Sequence changes in a nanobody against a UPF0033 domain-containing protein from Pyrodictium delaneyi

The target is a UPF0033 domain-containing protein from Pyrodictium delaneyi, and the binder is a nanobody; residues are numbered sequentially along each chain as shown.

Target sequence: MAQQGEVVDLRGKICPEPYVRAMKLLEQAPKGSVLRIVMDSWRRVIMLVSAVKALGMKVDVAKHDEKSFLITIEKSVEEKKEKS

Starting binder sequence: QVQLAETGGGLVQPGGARTLSCAASESIAGFLLLGWYRQAPGKPRELVAEINDDGSTKYGDSLKGRFTISRDNAANTVNLQMNNLAPEDTALYYCNALVFRGGTSREYWGQGTQVTVSS

Computed backbone of the complex, before any changes:
Amino acid sequence: MAQQGEVVDLRGKICPEPYVRAMKLLEQAPKGSVLRIVMDSWRRVIMLVSAVKALGMKVDVAKHDEKSFLITIEKSVEEKKEKS
Amino acid sequence: QVQLAETGGGLVQPGGARTLSCAASESIAGFLLLGWYRQAPGKPRELVAEINDDGSTKYGDSLKGRFTISRDNAANTVNLQMNNLAPEDTALYYCNALVFRGGTSREYWGQGTQVTVSS
Repeated sequence: MAQQGEVVDLRGKICPEPYVRAMKLLEQAPKGSVLRIVMDSWRRVIMLVSAVKALGMKVDVAKHDEKSFLITIEKSVEEKKEKS
Repeated sequence: QVQLAETGGGLVQPGGARTLSCAASESIAGFLLLGWYRQAPGKPRELVAEINDDGSTKYGDSLKGRFTISRDNAANTVNLQMNNLAPEDTALYYCNALVFRGGTSREYWGQGTQVTVSS
């Protein structure tokens, strides 16, 4: 089913660093929800995608406009591993 | 459609070394992320290593520098060198690729290759 996910636009902002902001949003998001983020730095997109995949969550990247990307993250209900 | 094929798994003695190889069905030169994940019975799948399109690498926290990822664009392979293997490294190892093409990304998984470290 399609889920309501707010689009959070992080283009042009550098404080706090967009990657840090995105990870905080992901941490706060309800389990099973969809988070949608717009970023305009390819390097930051790669960092976010890498982190999200490492947590076992599904992530998709799509071109948003000429200079930005839409990252869609499905926050899984079973991400609870803090294995030492 | 990208197809990924892992080779190199099998039974390994503790302290031993092994190289896993993942062959892609097309050029890997433009792949956003290439990597290896593993899953032990009863545990979630976890990152082992990844290499991005600019050559930078990232490793799972539990590996303590024992594993090295590399890519061979000419052979369309991504390789995982595993050293000083221990029983806790026993798992099904999966090759993974994230491809950004035509304005969108797509994720691909191999079928996995089993590495078993005898105790």

All structures and binding outcomes reported here are outputs of a computational model; none has been measured in an experiment.

Against the target, the S105L mutant is predicted to perform worse than the incumbent, which at this point is the starting design. Ser105 lies in the binder's CDR3 loop. In the incumbent its side chain hydrogen bonds to target Asp60 and to the backbone of target Val61, its own backbone pairs with that of Val61, and it rests against Val61 as well. With Leu105 the model offers no placement of the complex that can be trusted. A likely reason is that leucine is larger and cannot form the side-chain hydrogen bonds that serine makes. Ser105 stays.

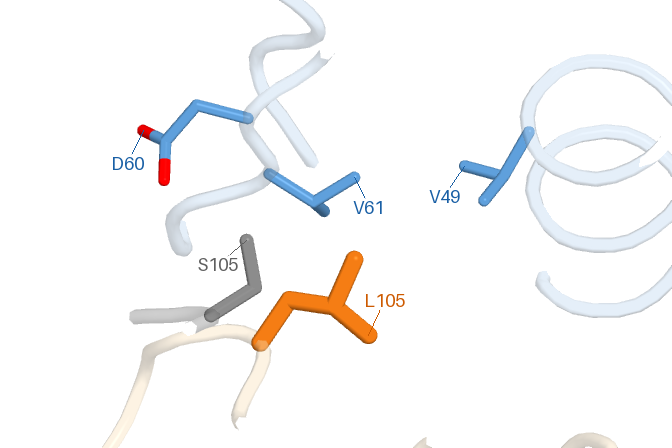
Close-up of S105L near target residues Val49, Asp60 and Val61, with the old side chain in gray, the new one in orange and the target in blue. Here and below, any dashes link polar atoms that lie close in one sampled model; the text follows the consensus of the predictions, so the two can differ.

The next mutant carries L98I/S105Y and is predicted to underperform the incumbent by a wide margin in binding the target. Both mutations fall in CDR3. Leu98 makes only marginal contact with target Val49 and Lys53, while Ser105 holds the hydrogen bonds to Asp60 and Val61 described above. Neither Ile98 nor Tyr105 can be assigned reliable contacts, because the modelled complex is too uncertain. Tyrosine keeps a hydroxyl group but sets it on a bulky aromatic ring, which may not fit where serine did. The two changes were made together, so the loss cannot be assigned to either one. The starting design remains the incumbent.

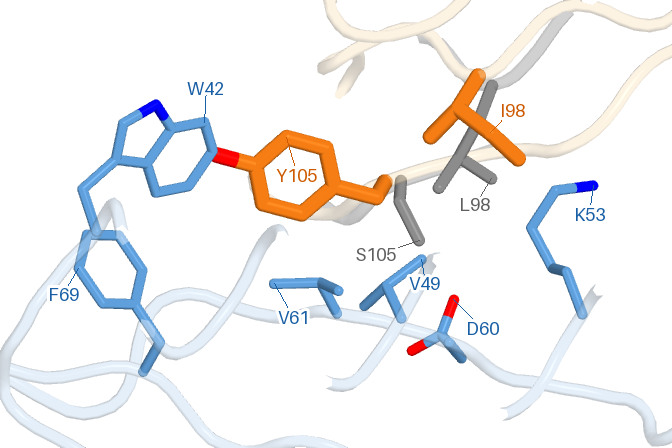
Close-up of L98I/S105Y, laid onto the earlier design's pose, with target residues Trp42, Val49, Lys53, Asp60, Val61 and Phe69.

For mutant S105Q, the predicted target binding is strongly diminished relative to the incumbent. The serine being replaced bonds to Asp60 and Val61 on the target through both its side chain and its backbone. Glutamine is also polar and able to hydrogen bond, yet the model finds no dependable arrangement in which Gln105 takes over those contacts. Its longer side chain is a plausible cause, which would mean that polarity alone does not satisfy this position. The mutation is not carried forward.

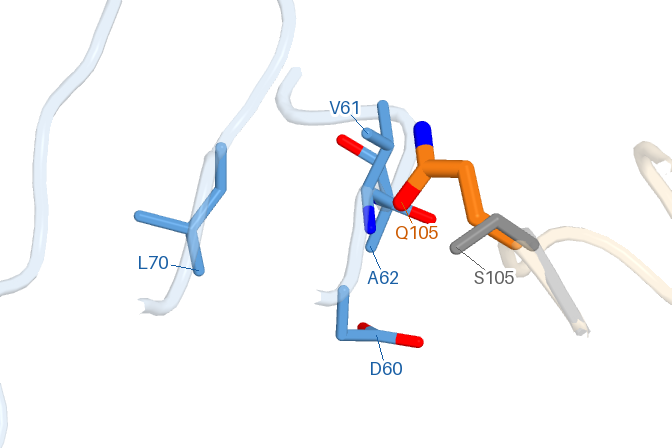
Close-up of S105Q, laid onto the earlier design's pose, with target residues Asp60, Val61, Ala62 and Leu70.

Following N96I, the binder is predicted to bind the target far more weakly than the incumbent does. Asn96, another CDR3 residue, hydrogen bonds to Lys53 on a target helix. Isoleucine has a purely hydrocarbon side chain, so it cannot replace that bond, and the model no longer settles on a convincing complex. The likely explanation is the loss of a polar partner for a charged lysine. Asn96 is retained.

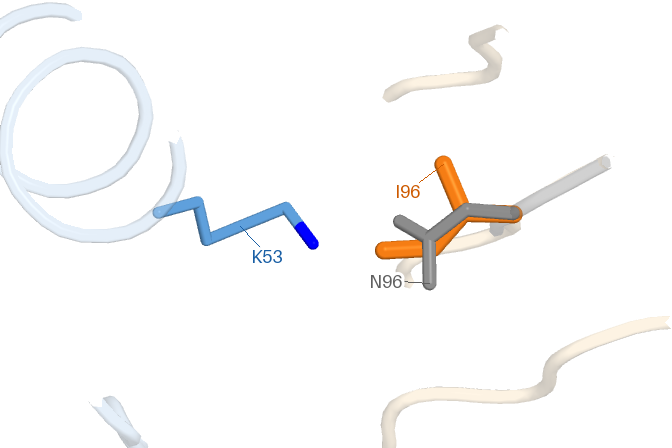
Close-up of N96I, laid onto the earlier design's pose, with target residue Lys53.

The outcome of E50D for engagement of the target is a predicted improvement over the incumbent. Residue 50 sits in CDR2, where Glu50 hydrogen bonds to target Ser50. Asp50 keeps that hydrogen bond and the negative charge on a side chain that is shorter by one carbon. Two neighbors in the same loop also gain contacts: Asn52 now rests against target Ile46, and Lys58 lies against Ser50. The shorter acid may let the loop sit closer to the helix, although that is an inference from these added contacts. E50D is carried forward, and the mutant becomes the incumbent.

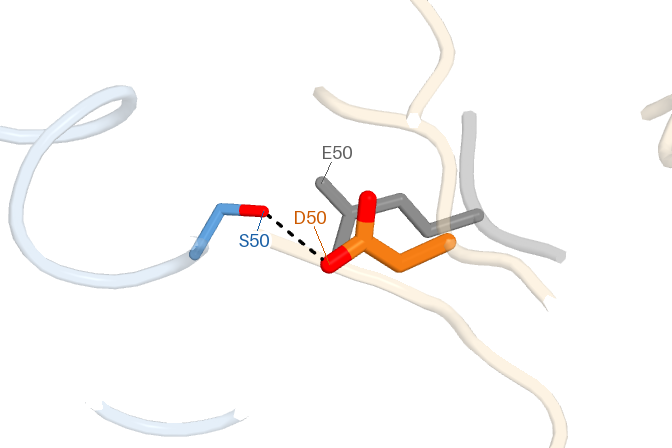
Close-up of E50D with target residue Ser50.

The grip of the S105F mutant on the target is predicted to loosen greatly compared with the new incumbent. Ser105 has kept its full set of contacts in that design: hydrogen bonds to Asp60 and Val61, and packing against Val61. Phe105 can contribute no side-chain hydrogen bond, and the modelled complex is not reliable enough to show what it touches instead. Exchanging a small polar side chain for a large aromatic one probably costs both fit and bonding. Serine is kept.

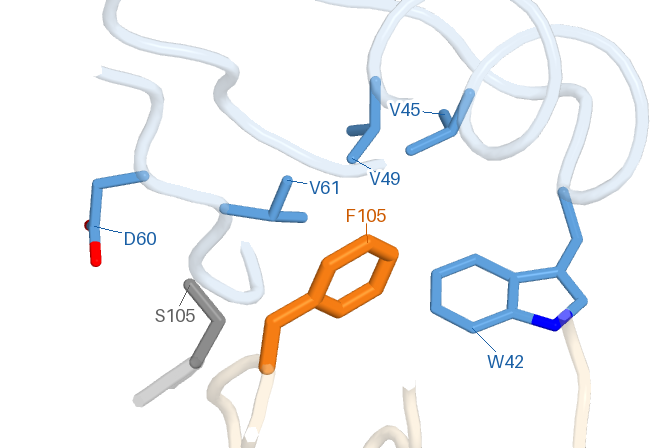
Close-up of S105F with target residues Trp42, Val45, Val49, Asp60 and Val61.

Against the target, the K58I mutant is predicted to perform worse than the incumbent. Lys58, in CDR2, lies against target Ser50 in the incumbent. Ile58 remains in the area but is left with only a faint contact to the same serine. Isoleucine is shorter than lysine and carries neither its positive charge nor its ability to hydrogen bond, so it probably has little to offer a polar serine. Lys58 stays in the incumbent.

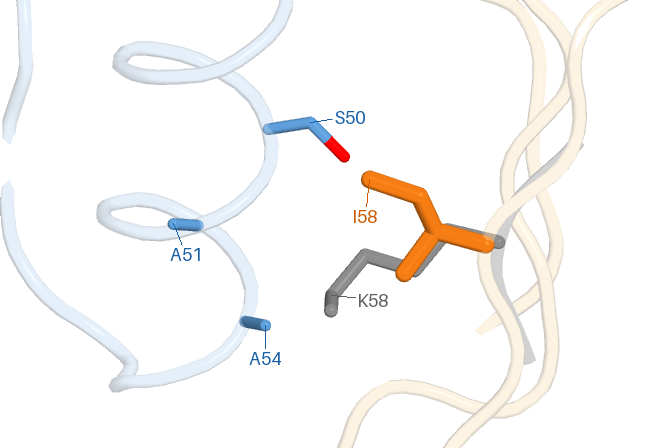
Close-up of K58I with target residues Ser50, Ala51 and Ala54.

Next comes the binder carrying D50G, which is predicted to underperform the incumbent in binding the target. Asp50, the residue introduced by E50D, hydrogen bonds to target Ser50. Glycine has no side chain with which to form that bond, and Gly50 has no lasting contact with the target. The effect reaches a neighbor too, as Lys58 no longer lies against Ser50. The missing acidic group is the simplest explanation for the predicted loss. Asp50 is retained.

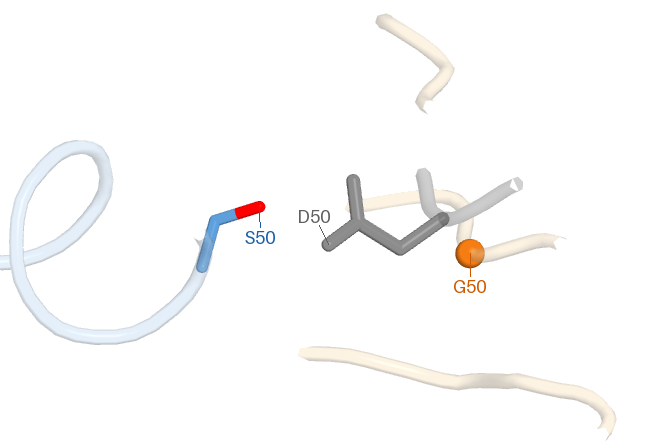
Close-up of D50G with target residue Ser50.

For mutant S105R, the predicted target binding is severely diminished relative to the incumbent. Arginine brings a positive charge toward the negatively charged Asp60, a pairing that could look attractive on charge alone. The model nevertheless yields no trustworthy complex, so no contact of Arg105 can be compared with the hydrogen bonds and packing that Ser105 provides. Arginine is much longer than serine, and its bulk may outweigh any benefit from charge. The mutation is dropped.

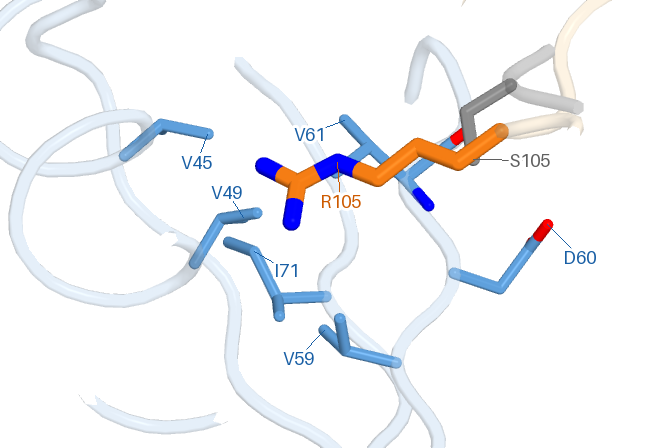
Close-up of S105R, laid onto the earlier design's pose, with target residues Val45, Val49, Val59, Asp60, Val61 and Ile71.

Following L98I, made here on its own, the binder is predicted to bind the target far more weakly than the incumbent. Leu98 only grazes target Val49 and Lys53, and isoleucine has the same number of atoms and the same greasy character. Even so, the model cannot place the mutant with confidence. The contacts do not account for so large an effect. One possibility is that the different branching of isoleucine disturbs the CDR3 loop itself, not a direct contact. Leu98 is kept.

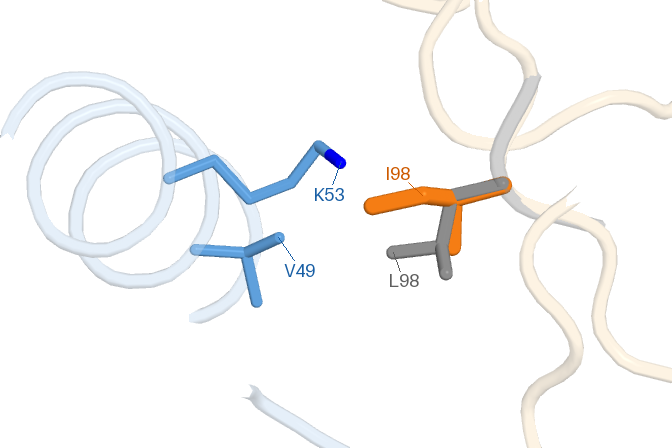
Close-up of L98I, laid onto the earlier design's pose, with target residues Val49 and Lys53.

The outcome of D54S/K58R for engagement of the target is a predicted improvement over the incumbent. Both mutations are in CDR2. Asp54 has no lasting contact with the target, and Ser54 gains only a slight one with target Arg43. The change at position 58 is clearer: Lys58 lies against Ser50, whereas Arg58 hydrogen bonds to Ser50 and also packs against Ala51. Arginine keeps the positive charge and has more hydrogen-bonding groups, which may explain the richer contact. Because the mutations arrived together, the gain cannot be credited to one alone. Both are carried forward alongside E50D.

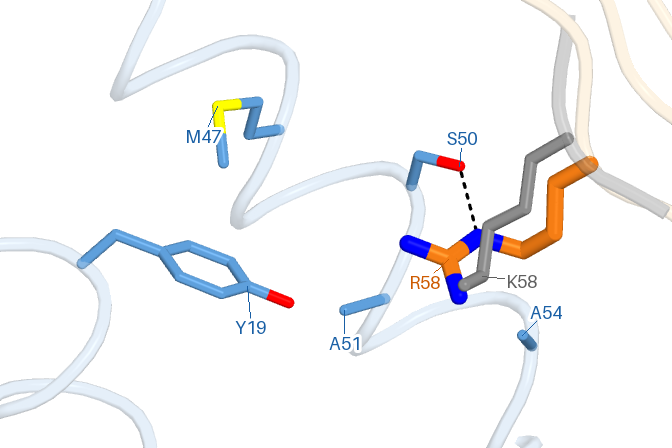
Close-up of K58R with target residues Tyr19, Met47, Ser50, Ala51 and Ala54.

The grip of the R58E mutant on the target is predicted to loosen greatly compared with the incumbent. Arg58 hydrogen bonds to target Ser50 and packs against Ala51. Glutamate could in principle hydrogen bond to a serine, but it reverses the charge at this position, and the model returns no credible complex from which to read its contacts. The loss of the positive charge is a reasonable suspect. Arg58 stays.

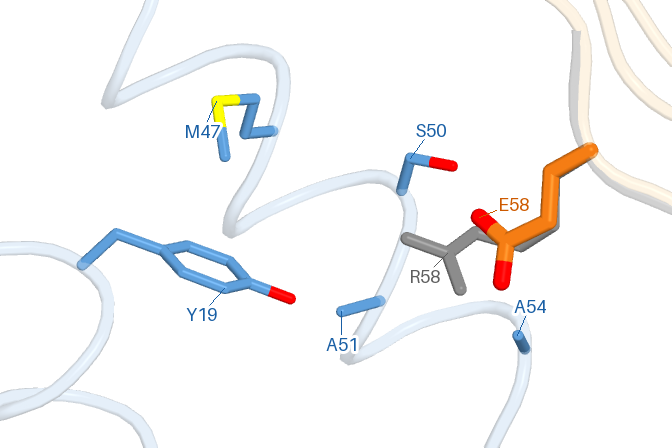
Close-up of R58E, laid onto the earlier design's pose, with target residues Tyr19, Met47, Ser50, Ala51 and Ala54.

Against the target, the L33F/S105T mutant is predicted to perform far worse than the incumbent. Leu33, in CDR1, packs against target Ser50 and Lys53, while Ser105 in CDR3 bonds to Asp60 and Val61. Phe33 is bulkier than leucine; Thr105 keeps the hydroxyl group of serine but adds a methyl group. Neither new residue has contacts that can be read with confidence. Added size at one or both positions may be responsible, but the pair cannot be separated. Leu33 and Ser105 both remain.

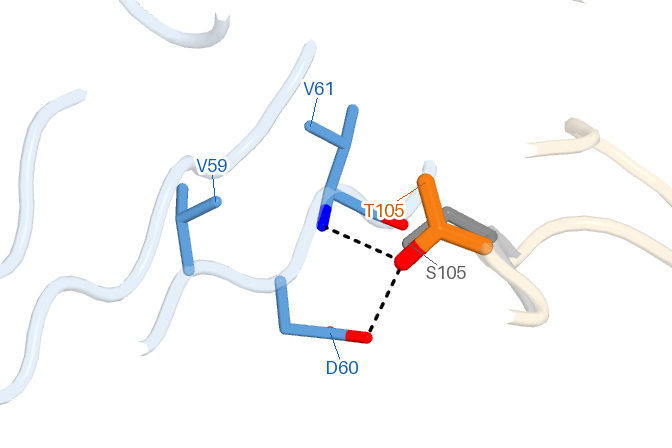
Close-up of S105T with target residues Val59, Asp60 and Val61.

Next is the binder carrying D50R, which is predicted to fall far short of the incumbent in binding the target. Asp50 hydrogen bonds to target Ser50 from CDR2. Arginine can hydrogen bond as well, but it is much larger and replaces a negative charge with a positive one. No reliable position for Arg50 emerges from the model. Size, charge or both may be at fault, and this mutant alone cannot distinguish them. Asp50 is kept.

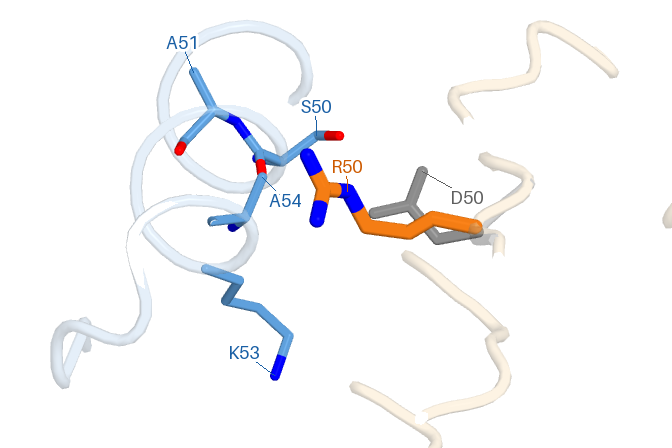
Close-up of D50R, laid onto the earlier design's pose, with target residues Ser50, Ala51, Lys53 and Ala54.

For mutant S105N, the predicted target binding is heavily diminished relative to the incumbent. Asparagine is polar, uncharged and only moderately larger than serine, so it is a fairly conservative replacement. The model still gives no firm complex in which Asn105 recovers the hydrogen bonds to Asp60 and Val61. An amide in place of a compact hydroxyl group may simply not fit the same space. Ser105 remains in the incumbent.

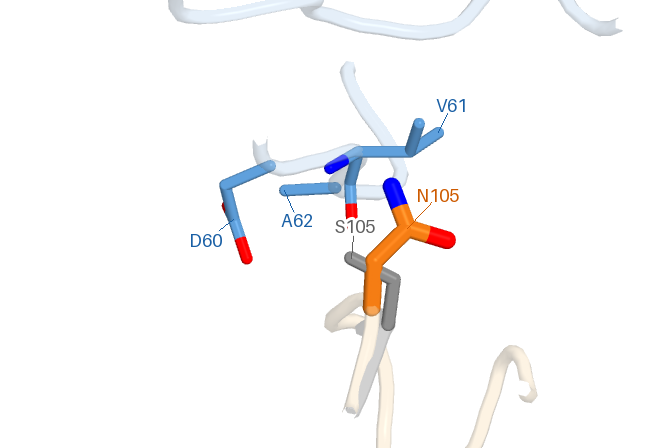
Close-up of S105N, laid onto the earlier design's pose, with target residues Asp60, Val61 and Ala62.

Following L32N, the binder is predicted to bind the target far more strongly than the incumbent does. Leu32, in CDR1, packs against target Trp42 and Ile46. Asn32 keeps the contact with Trp42 but gives up the one with Ile46, so the contacts at this residue shrink and do not explain the size of the gain. Perhaps a polar side chain is better suited than a greasy one to this part of the interface, but that remains a guess. L32N is carried forward with E50D and D54S/K58R.

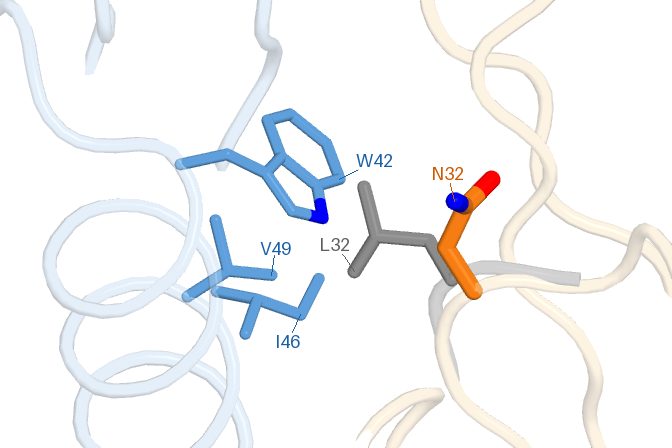
Close-up of L32N with target residues Trp42, Ile46 and Val49.

The outcome of D53M/T104M for engagement of the target is a large predicted loss relative to the incumbent. Asp53, in CDR2, hydrogen bonds to target Trp42, and Thr104, in CDR3, lightly touches Asp60, Val61 and Ala62. Methionine is longer and largely nonpolar, so Met53 is poorly suited to replace the aspartate's hydrogen bond. The model gives no dependable contacts for either methionine, and the share of each mutation in the loss is unknown. Neither is carried forward.

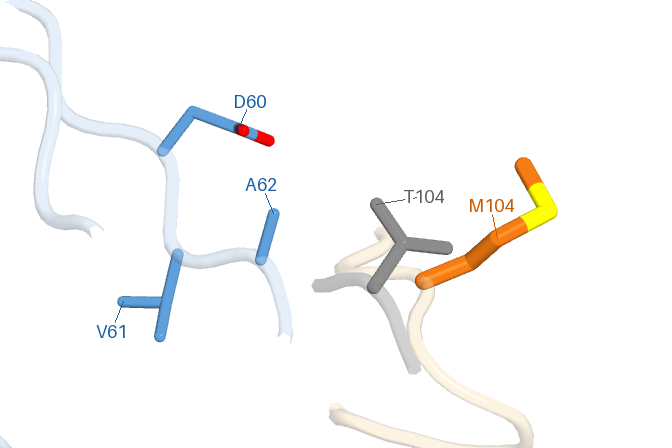
Close-up of T104M, laid onto the earlier design's pose, with target residues Asp60, Val61 and Ala62.

The best design overall is therefore the L32N mutant, which combines L32N, E50D, D54S and K58R. It is predicted to bind far better than the starting design, and its modelled interface is a confident one.

Final binder sequence: QVQLAETGGGLVQPGGARTLSCAASESIAGFNLLGWYRQAPGKPRELVADINDSGSTRYGDSLKGRFTISRDNAANTVNLQMNNLAPEDTALYYCNALVFRGGTSREYWGQGTQVTVSS

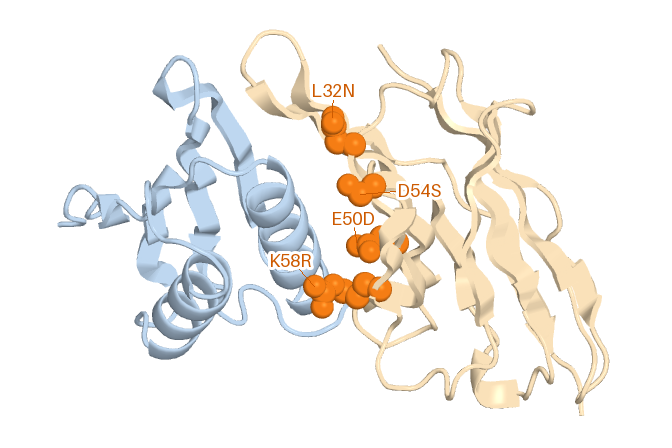
The whole final complex, with the target in pale blue, the binder in pale orange and the side chains that differ from the start shown as orange spheres.

Taken together, the predictions favor a binder that meets a helix and a neighboring strand of this target with different chemistry. At the strand, position 105 is the most demanding: a small serine, bonded to Asp60 and Val61, is preferred over every replacement tried, whether greasy, aromatic, polar or charged, although tyrosine and threonine were tested only alongside another mutation. Beside it, Gly103 pairs through its backbone with Lys63, and Phe100 packs against Trp42, Val61, Ala62, Lys63 and Phe69; neither was varied.

Along the helix, Ser50 favors a short acid at position 50, with aspartate preferred over glutamate, glycine and arginine. Position 58 appears to want a long, positively charged side chain: isoleucine and glutamate are both disfavored, while the preference for arginine over lysine rests on a mutant that also carried D54S. Lys53 is met by polar Asn96, which isoleucine cannot replace, and by a salt bridge from Glu107, which was never varied. Asparagine is strongly favored over leucine at position 32, for reasons the contacts leave open.

Leu98 is best left alone despite its slight contact. Leu33, Asp53 and Thr104 also look worth keeping, but more tentatively, since each was changed only as part of a pair. The main things to avoid are added bulk at position 105, loss of the acid at position 50, and loss of positive charge at position 58.